Mutating a helical minibinder against the 13 kDa ribonucleoprotein-associated protein

The starting design was a 64-residue minibinder that laid two helices against a largely helical surface of its target, the eukaryotic 13 kDa ribonucleoprotein-associated protein. All structures and effects on binding described here were computed, not measured.

Target sequence: MSAPNPKAFPLADANLTNQILDLVQQAGQYKQLKKGANEATKTLNRGIAEFIVLTADTEPIEILLHLPLLCEDKNVPYVFVPSKTALGRACDVTRPVIACSVTTNEARELQSQIETIKRKIETLLI

Starting binder sequence: SRRKRRLRMMKRNYRILKRVLEENEGNESAPWKKVRPIMRKVFREVKRRIKREEEELEDDDDDQ

This is the structural model for those sequences.
């Protein structure tokens, strides 16, 4: 794995990355997942995003960098994980996924896990 | 405070996006053509938000 890109802030460590990817996989099963940077942007504008996952190995990474700003504007936590290939697998697709959005669900079955991850992400932004 | 910290992060991300837009102004590659209109829209909208937040924090701090 190459050196981290300084524009990929905040970057989850390995343990948090595994927890995020596990929750993304579960979010897909509950239909609480939107894949792709454009879809993530839409969820932020519609106010349904719980948190946003970005990837640090996106080239050029600059194509993602409006998302951190939009997340700050909408008060939505965001975090980079190291690998778009790993995020793609968590999203249950065979291609890399450079960004995704974990969204709200009225059933709230994942809500406790979502809140735990959001709190962990927020500590990275301090 | 948490509000001031969030404003500083917004300004950081704003400055980064401004530089990205400037450095890629003539870039016609497929990824850039697709994302540039979205970036410009976010840039413009958040610029107004930052100015508003700065004014509101100045008013709060004056009275202490």
């Amino acid at each position: 794995m190459s050196a981290p890109n300084p524009k990929a802030f905040p970057l989850a460590d390995a343990n948090l990355t595994n927890q995020i990817l596990d929750l993304v996989q579960q979010a897909g099963q509950y239909k609480q997942l939107k894949k792709g940077a454009n879809e993530a942007t839409k969820t932020l504008n519609r106010g349904i995003a719980e948190f946003i996952v970005l990837t640090a190995d996106t080239e050029p990474i600059e194509i993602l960098l409006h998302l951190p700003l939009l997340c700050e504007d909408k008060n939505v936590p965001y975090v980079f994980v190291p690998s778009k290939t790993a995020l793609g697998r968590a999203c249950d697709v065979t291609r890399p996924v450079i960004a995704c959005s974990v969204t709200t669900n009225e059933a709230r079955e994942l809500q406790s896990q979502i809140e735990t991850i959001k709190r962990k992400i927020e500590t990275l932004l301090i | 405070s948490r509000r001031k910290r969030r404003l500083r992060m917004m300004k950081r991300n704003y400055r980064i996006l401004k530089r990205v837009l400037e450095e890629n102004e003539g870039n016609e590659s497929a990824p850039w053509k697709k994302v540039r209109p979205i970036m410009r829209k976010v840039f413009r909208e958040v610029k107004r938000r930052i100015k508003r937040e700065e004014e509101e924090l100045e008013d709060d701090d004056d009275d202490q």

On the binder's first helix, Met9, Met10 and Arg12 lay against a patch formed by target Phe9 and Glu72. Binder Asn13 touched target Pro68 and Leu69 and hydrogen-bonded to target Tyr78, while Leu17 and Val20 extended the interface toward target His66 and Glu62. On the second helix, Trp32, Val35 and Met39 gathered around target Ile63, Val42 and Val46 met target Leu69, and Arg49 formed a salt bridge with target Asp73. Each variant was made from the baseline, the best binder so far, and compared with it.

The first variant combined p.Asn13Thr, p.Ile38Ala and p.Arg49Met and was expected to reduce affinity. Thr13 lacked the hydrogen bond to target Tyr78, Met49 traded the salt bridge for contact with target Leu69 and Leu70, and Ala38 stayed peripheral. The binder also shifted and lost contact with target Phe9. No single mutation could be blamed.

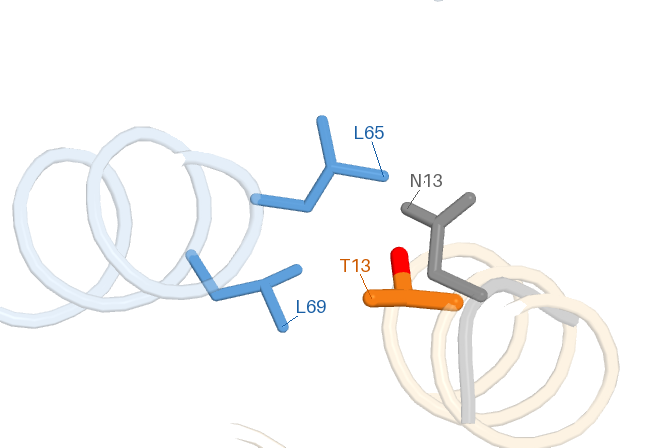
The p.Asn13Thr site near target Leu65 and Leu69, with the old binder laid onto the new pose, the old side chain gray, the new one orange and target residues blue. These views use one predicted model apiece and draw its polar contacts as dashes; the discussion ignores those that don't recur across predictions.

On its own, p.Tyr14Asn was expected to reduce affinity. Asn14 rested on target Leu69, which the tyrosine had only grazed, but binder Arg12 lost target Phe9 and binder Asn13 lost target Pro68 and Tyr78. The tyrosine may have helped seat the helix.

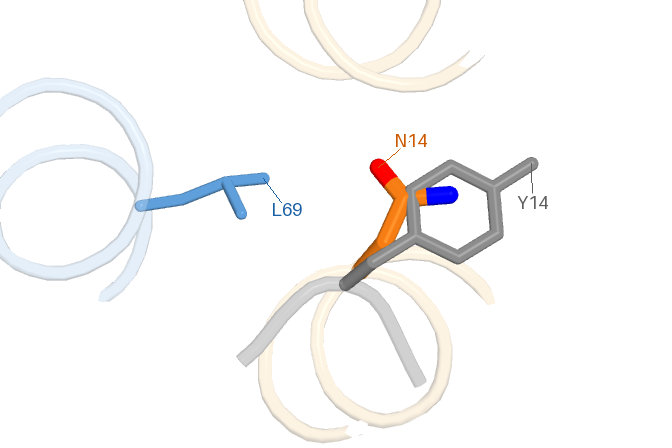
The p.Tyr14Asn site beside target Leu69.

With p.Met9Tyr, affinity was expected to stay about the same. The ring kept methionine's contacts with target Phe9 and Glu72, reached target Leu125 and Ile126, and hydrogen-bonded to their backbone. These extra contacts brought no evident advantage, and the mutation was not kept.

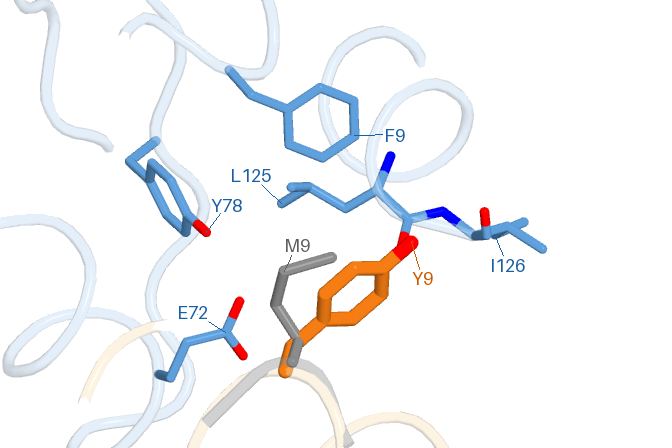
The p.Met9Tyr site among target Phe9, Glu72, Tyr78, Leu125 and Ile126.

The mutation p.Met10Gln was expected to reduce affinity. Both side chains lay against target Glu72, so the contacts did not explain the result. Partly burying a polar amide may have cost more than burying methionine.

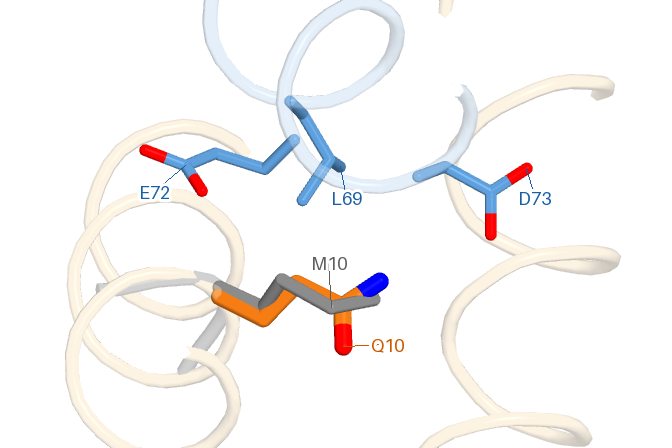
The p.Met10Gln site with target Leu69, Glu72 and Asp73.

A large reduction in affinity was expected from p.Ile16Phe. Ile16 had only brushed target Leu65, yet the variant could not be placed reliably on the target. The larger, rigid ring may not have fitted there.

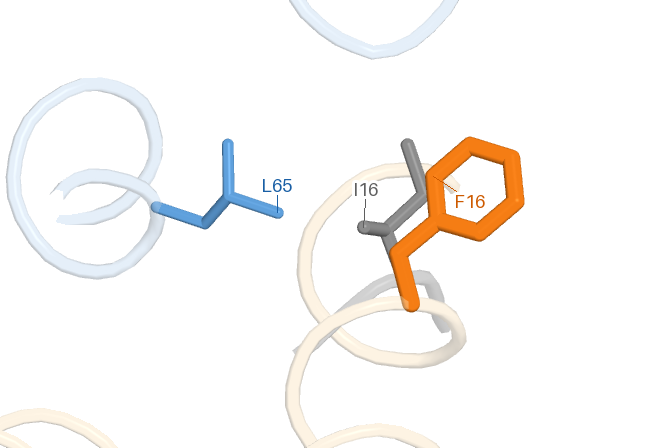
The p.Ile16Phe site near target Leu65.

Together, p.Met9Gln, p.Arg12Ala and p.Arg49Gly were expected to reduce affinity. Binder positions 9 and 12 both let go of target Phe9, and Gly49 could not form the salt bridge to target Asp73. With losses on both helices, the cause could not be assigned to either.

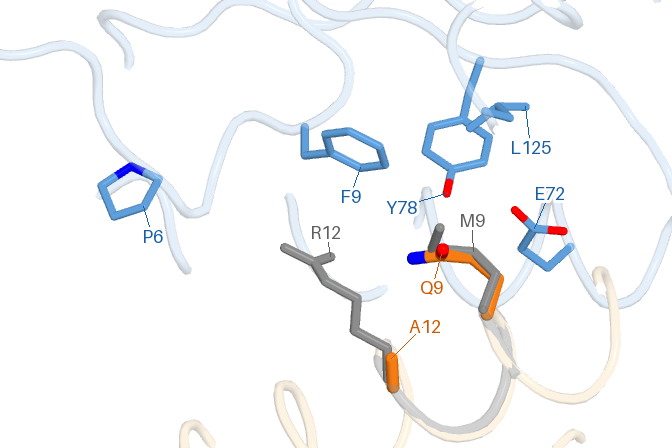
The p.Met9Gln and p.Arg12Ala sites with target Pro6, Phe9, Glu72, Tyr78 and Leu125.

The mutation p.Met39Gln was expected to enhance affinity. Methionine had rested on target Ile63 and His66, whereas glutamine stayed against His66 and hydrogen-bonded both to it and to the backbone of target Glu62. Binder Trp32 also gained contact with target Pro60. An amide can donate and accept hydrogen bonds at about methionine's reach, which probably suited this partly polar spot. This variant became the baseline.

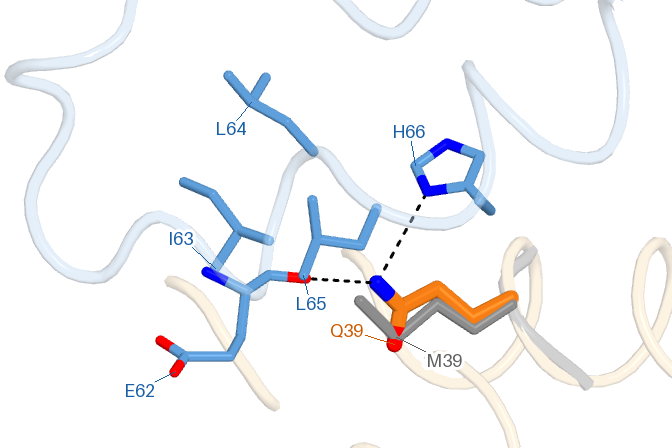
The p.Met39Gln site along target Glu62 to His66.

Introducing p.Val46Tyr was expected to reduce affinity sharply. Tyrosine retained valine's contacts with target Leu69 and Asp73, added target Leu70, and hydrogen-bonded to Asp73. However, binder Leu17 lost target Leu69 and binder Val42 lost target Leu70, suggesting that the bulky ring disturbed the surrounding fit.

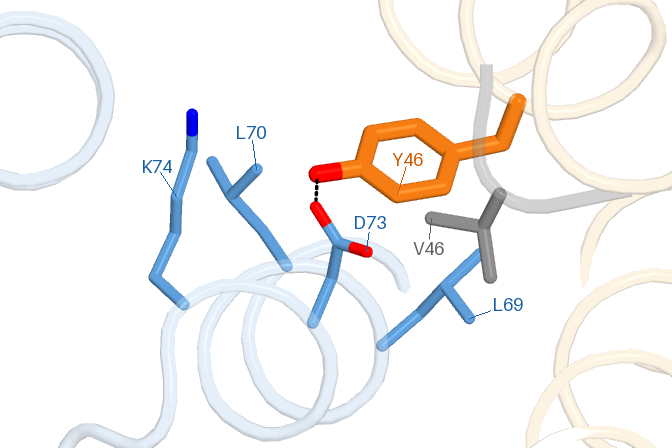
The p.Val46Tyr site facing target Leu69, Leu70, Asp73 and Lys74.

Little change in affinity was expected from p.Arg6Gln. In the baseline, Arg6 hydrogen-bonded to the backbone of target Glu72 and Asp73, while glutamine only skimmed the surface. Binder Arg49 picked up a backbone hydrogen bond to target Asp73, perhaps compensating. The baseline kept Arg6.

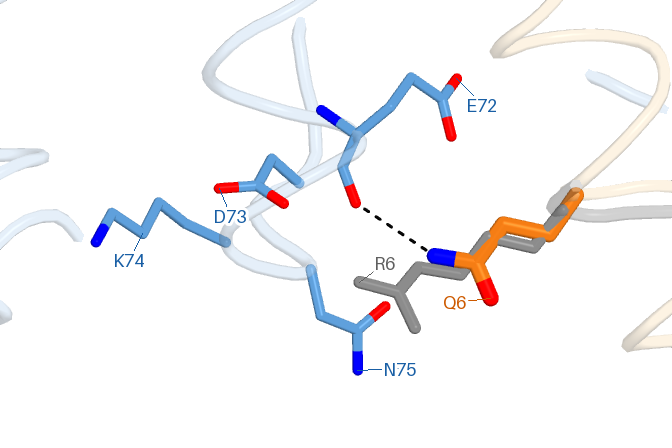
The p.Arg6Gln site near target Glu72 to Asn75.

The combination of p.Arg12Asn, p.Ile38Lys and p.Val46Phe was expected to reduce affinity greatly. Asn12 lost target Phe9, Lys38 gained a hydrogen bond to target Asn38, and Phe46 lay against target Leu69, Glu72 and Asp73 while the first helix shed other contacts. Crowding at position 46 would agree with the tyrosine result, although this variant did not isolate it.

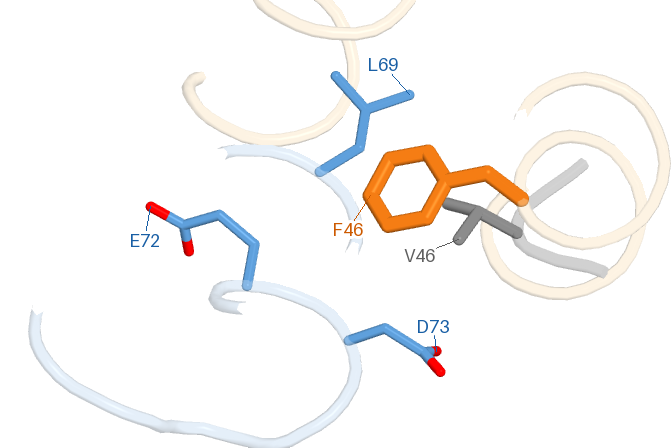
The p.Val46Phe site with target Leu69, Glu72 and Asp73.

For p.Val42Asn, the expected effect was a steep reduction in affinity. Valine had nestled among target His66, Leu69 and Leu70, and no dependable binding arrangement emerged after its replacement. A polar amide was probably a poor match for this largely hydrophobic patch.

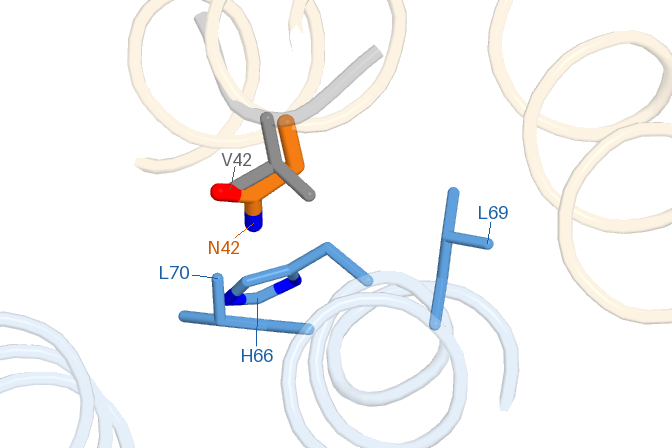
The p.Val42Asn variant laid onto the earlier pose, beside target His66, Leu69 and Leu70.

A variant carrying p.Asn13Asp, p.Lys34Asn and p.Gln39Asp was expected to reduce affinity severely. Its position on the target was uncertain. Binder Lys34 had made no lasting contact, but Asn13 and Gln39 had both supplied hydrogen bonds. Negative charges near target Glu72 and Glu62 may have been repelled, though the mutations were not tested separately.

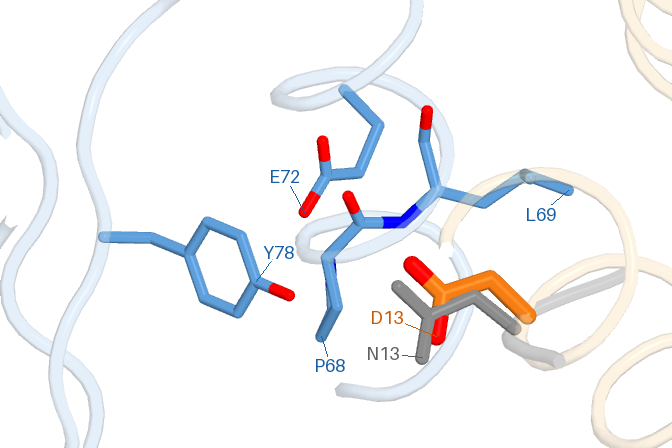
The p.Asn13Asp site laid onto the earlier pose, with target Pro68, Leu69, Glu72 and Tyr78.

On its own, p.Asn13Leu was expected to enhance affinity. Leucine gave up the hydrogen bond to target Tyr78 but stayed against target Pro68 and Leu69. Elsewhere, binder Pro31 gained target Ile63 and binder Val42 lost target Leu69. Covering nonpolar surface with a nonpolar side chain apparently outweighed the lost bond. Leu13 joined Gln39 in the baseline.

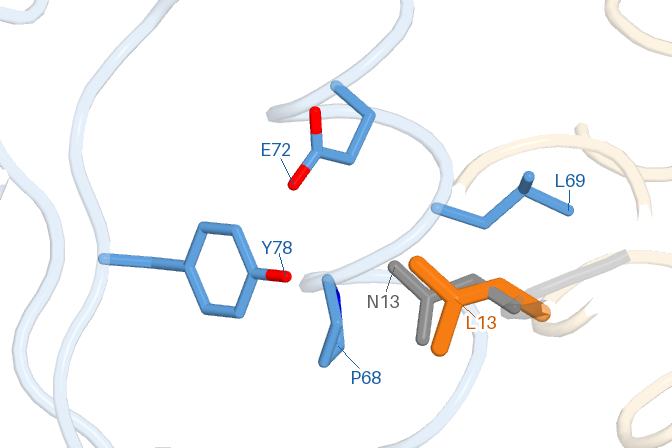
The p.Asn13Leu site among target Pro68, Leu69, Glu72 and Tyr78.

Together, p.Met9Arg, p.Pro31Ile and p.Val46Gly were expected to enhance affinity. Where Met9 had by then touched only target Glu72, arginine formed a salt bridge with it and reached target Leu125, hydrogen-bonding to its backbone. Ile31 kept proline's contact with target Ile63. Gly46 nearly withdrew from the interface, while binder Met10 and Val42 gained contact with target Leu69 and binder Leu17 lost it. The charge pairing was a plausible contributor, but no mutation could be credited alone. All three entered the baseline.

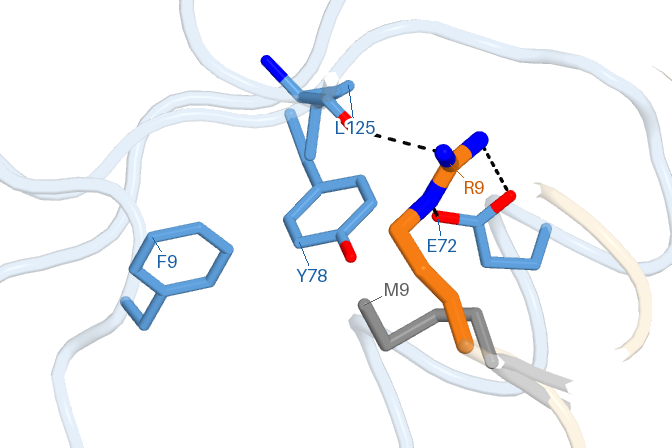
The p.Met9Arg site with target Phe9, Glu72, Tyr78 and Leu125.

The mutation p.Arg49Pro was expected to reduce affinity drastically. It removed the side chain that paired with target Asp73, and the complex could no longer be modelled with confidence. Proline lacks the backbone hydrogen used in helical bonding, so it probably disrupted the second helix.

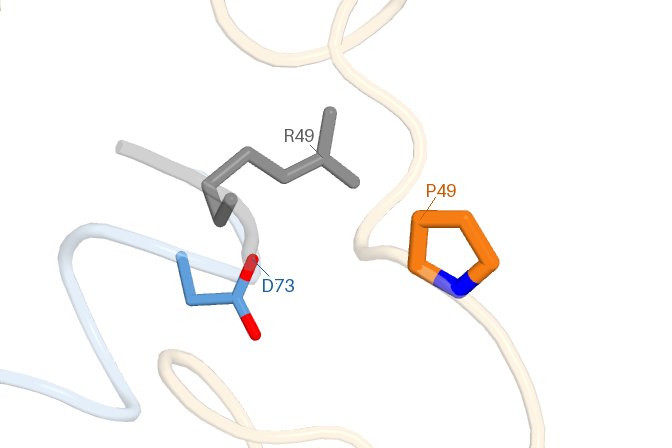
The p.Arg49Pro variant laid onto the earlier pose, near target Asp73.

At the same position, p.Arg49Lys was expected to leave affinity essentially unchanged. Lysine touched target Asp73 without the salt bridge, while binder Arg6 gained one with target Glu72. The original bridge thus seemed dispensable in this setting, but the baseline retained Arg49.

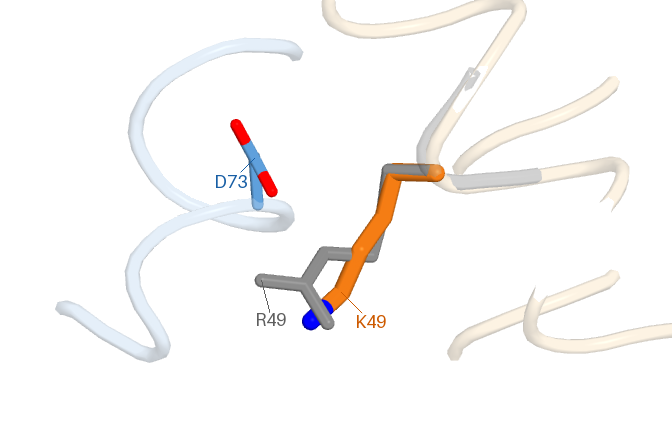
The p.Arg49Lys site beside target Asp73.

Reduced affinity was expected with p.Met10Ile. Isoleucine kept the contact with target Glu72 but lost target Leu69. Its shorter, branched side chain may have been unable to span both as methionine had.

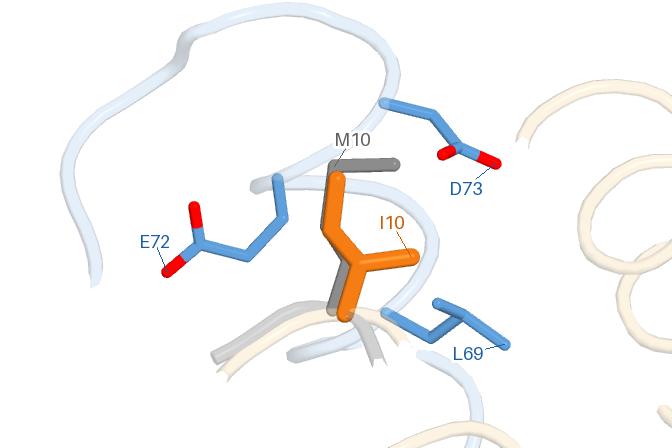
The p.Met10Ile site with target Leu69, Glu72 and Asp73.

With p.Trp32Phe, no appreciable change in affinity was expected. Phenylalanine preserved the contacts with target Glu62 and Ile63 and also touched target Pro60, suggesting that either aromatic ring could serve. Trp32 stayed in the baseline.

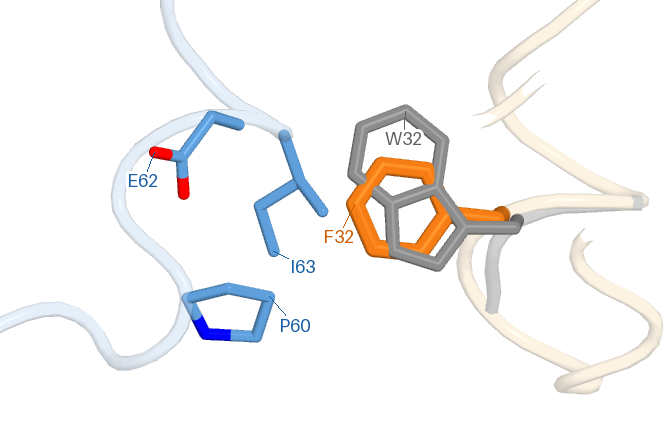
The p.Trp32Phe site against target Pro60, Glu62 and Ile63.

The best design overall carried p.Met9Arg, p.Asn13Leu, p.Pro31Ile, p.Met39Gln and p.Val46Gly. Together these were expected to enhance affinity greatly over the start, and the interface was modelled with confidence.

Final binder sequence: SRRKRRLRRMKRLYRILKRVLEENEGNESAIWKKVRPIQRKVFREGKRRIKREEEELEDDDDDQ

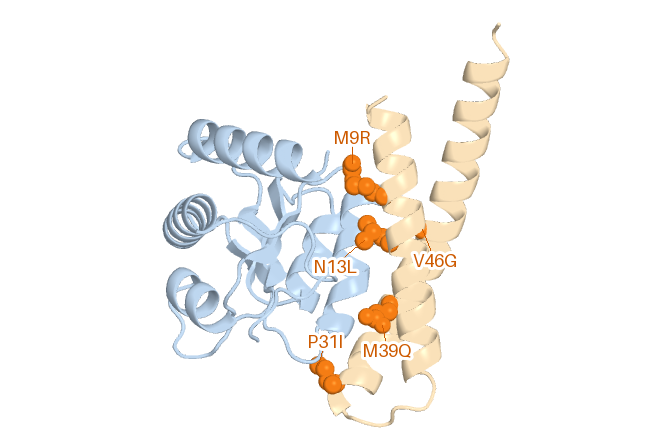
The whole final complex, with the target pale blue, the binder pale orange and side chains that differ from the start as orange spheres.

The predictions favored a binder that covered the target's hydrophobic patches with well-fitting nonpolar side chains. Binder Leu13 lay over target Pro68 and Leu69, Val42 sat against target Leu69 and Leu70, and Met10 and Tyr14 fared better than their replacements. Around target Ile63, the binder placed Ile31, Val35 and an aromatic residue at position 32. Polar groups were favored where they found suitable partners, most clearly Gln39 with target His66 and the Glu62 backbone, and possibly Arg9 with target Glu72 and the Leu125 backbone. Either arginine or lysine served at binder position 49, opposite target Asp73.

The predictions argued against aromatic bulk at binder positions 16 and 46, polar amides at 10 and 42, proline at 49 and, less certainly, acidic residues at 13 and 39. Added contacts alone were a poor guide to predicted affinity, which appeared to depend more on whether a side chain's size and polarity matched the surface beneath it.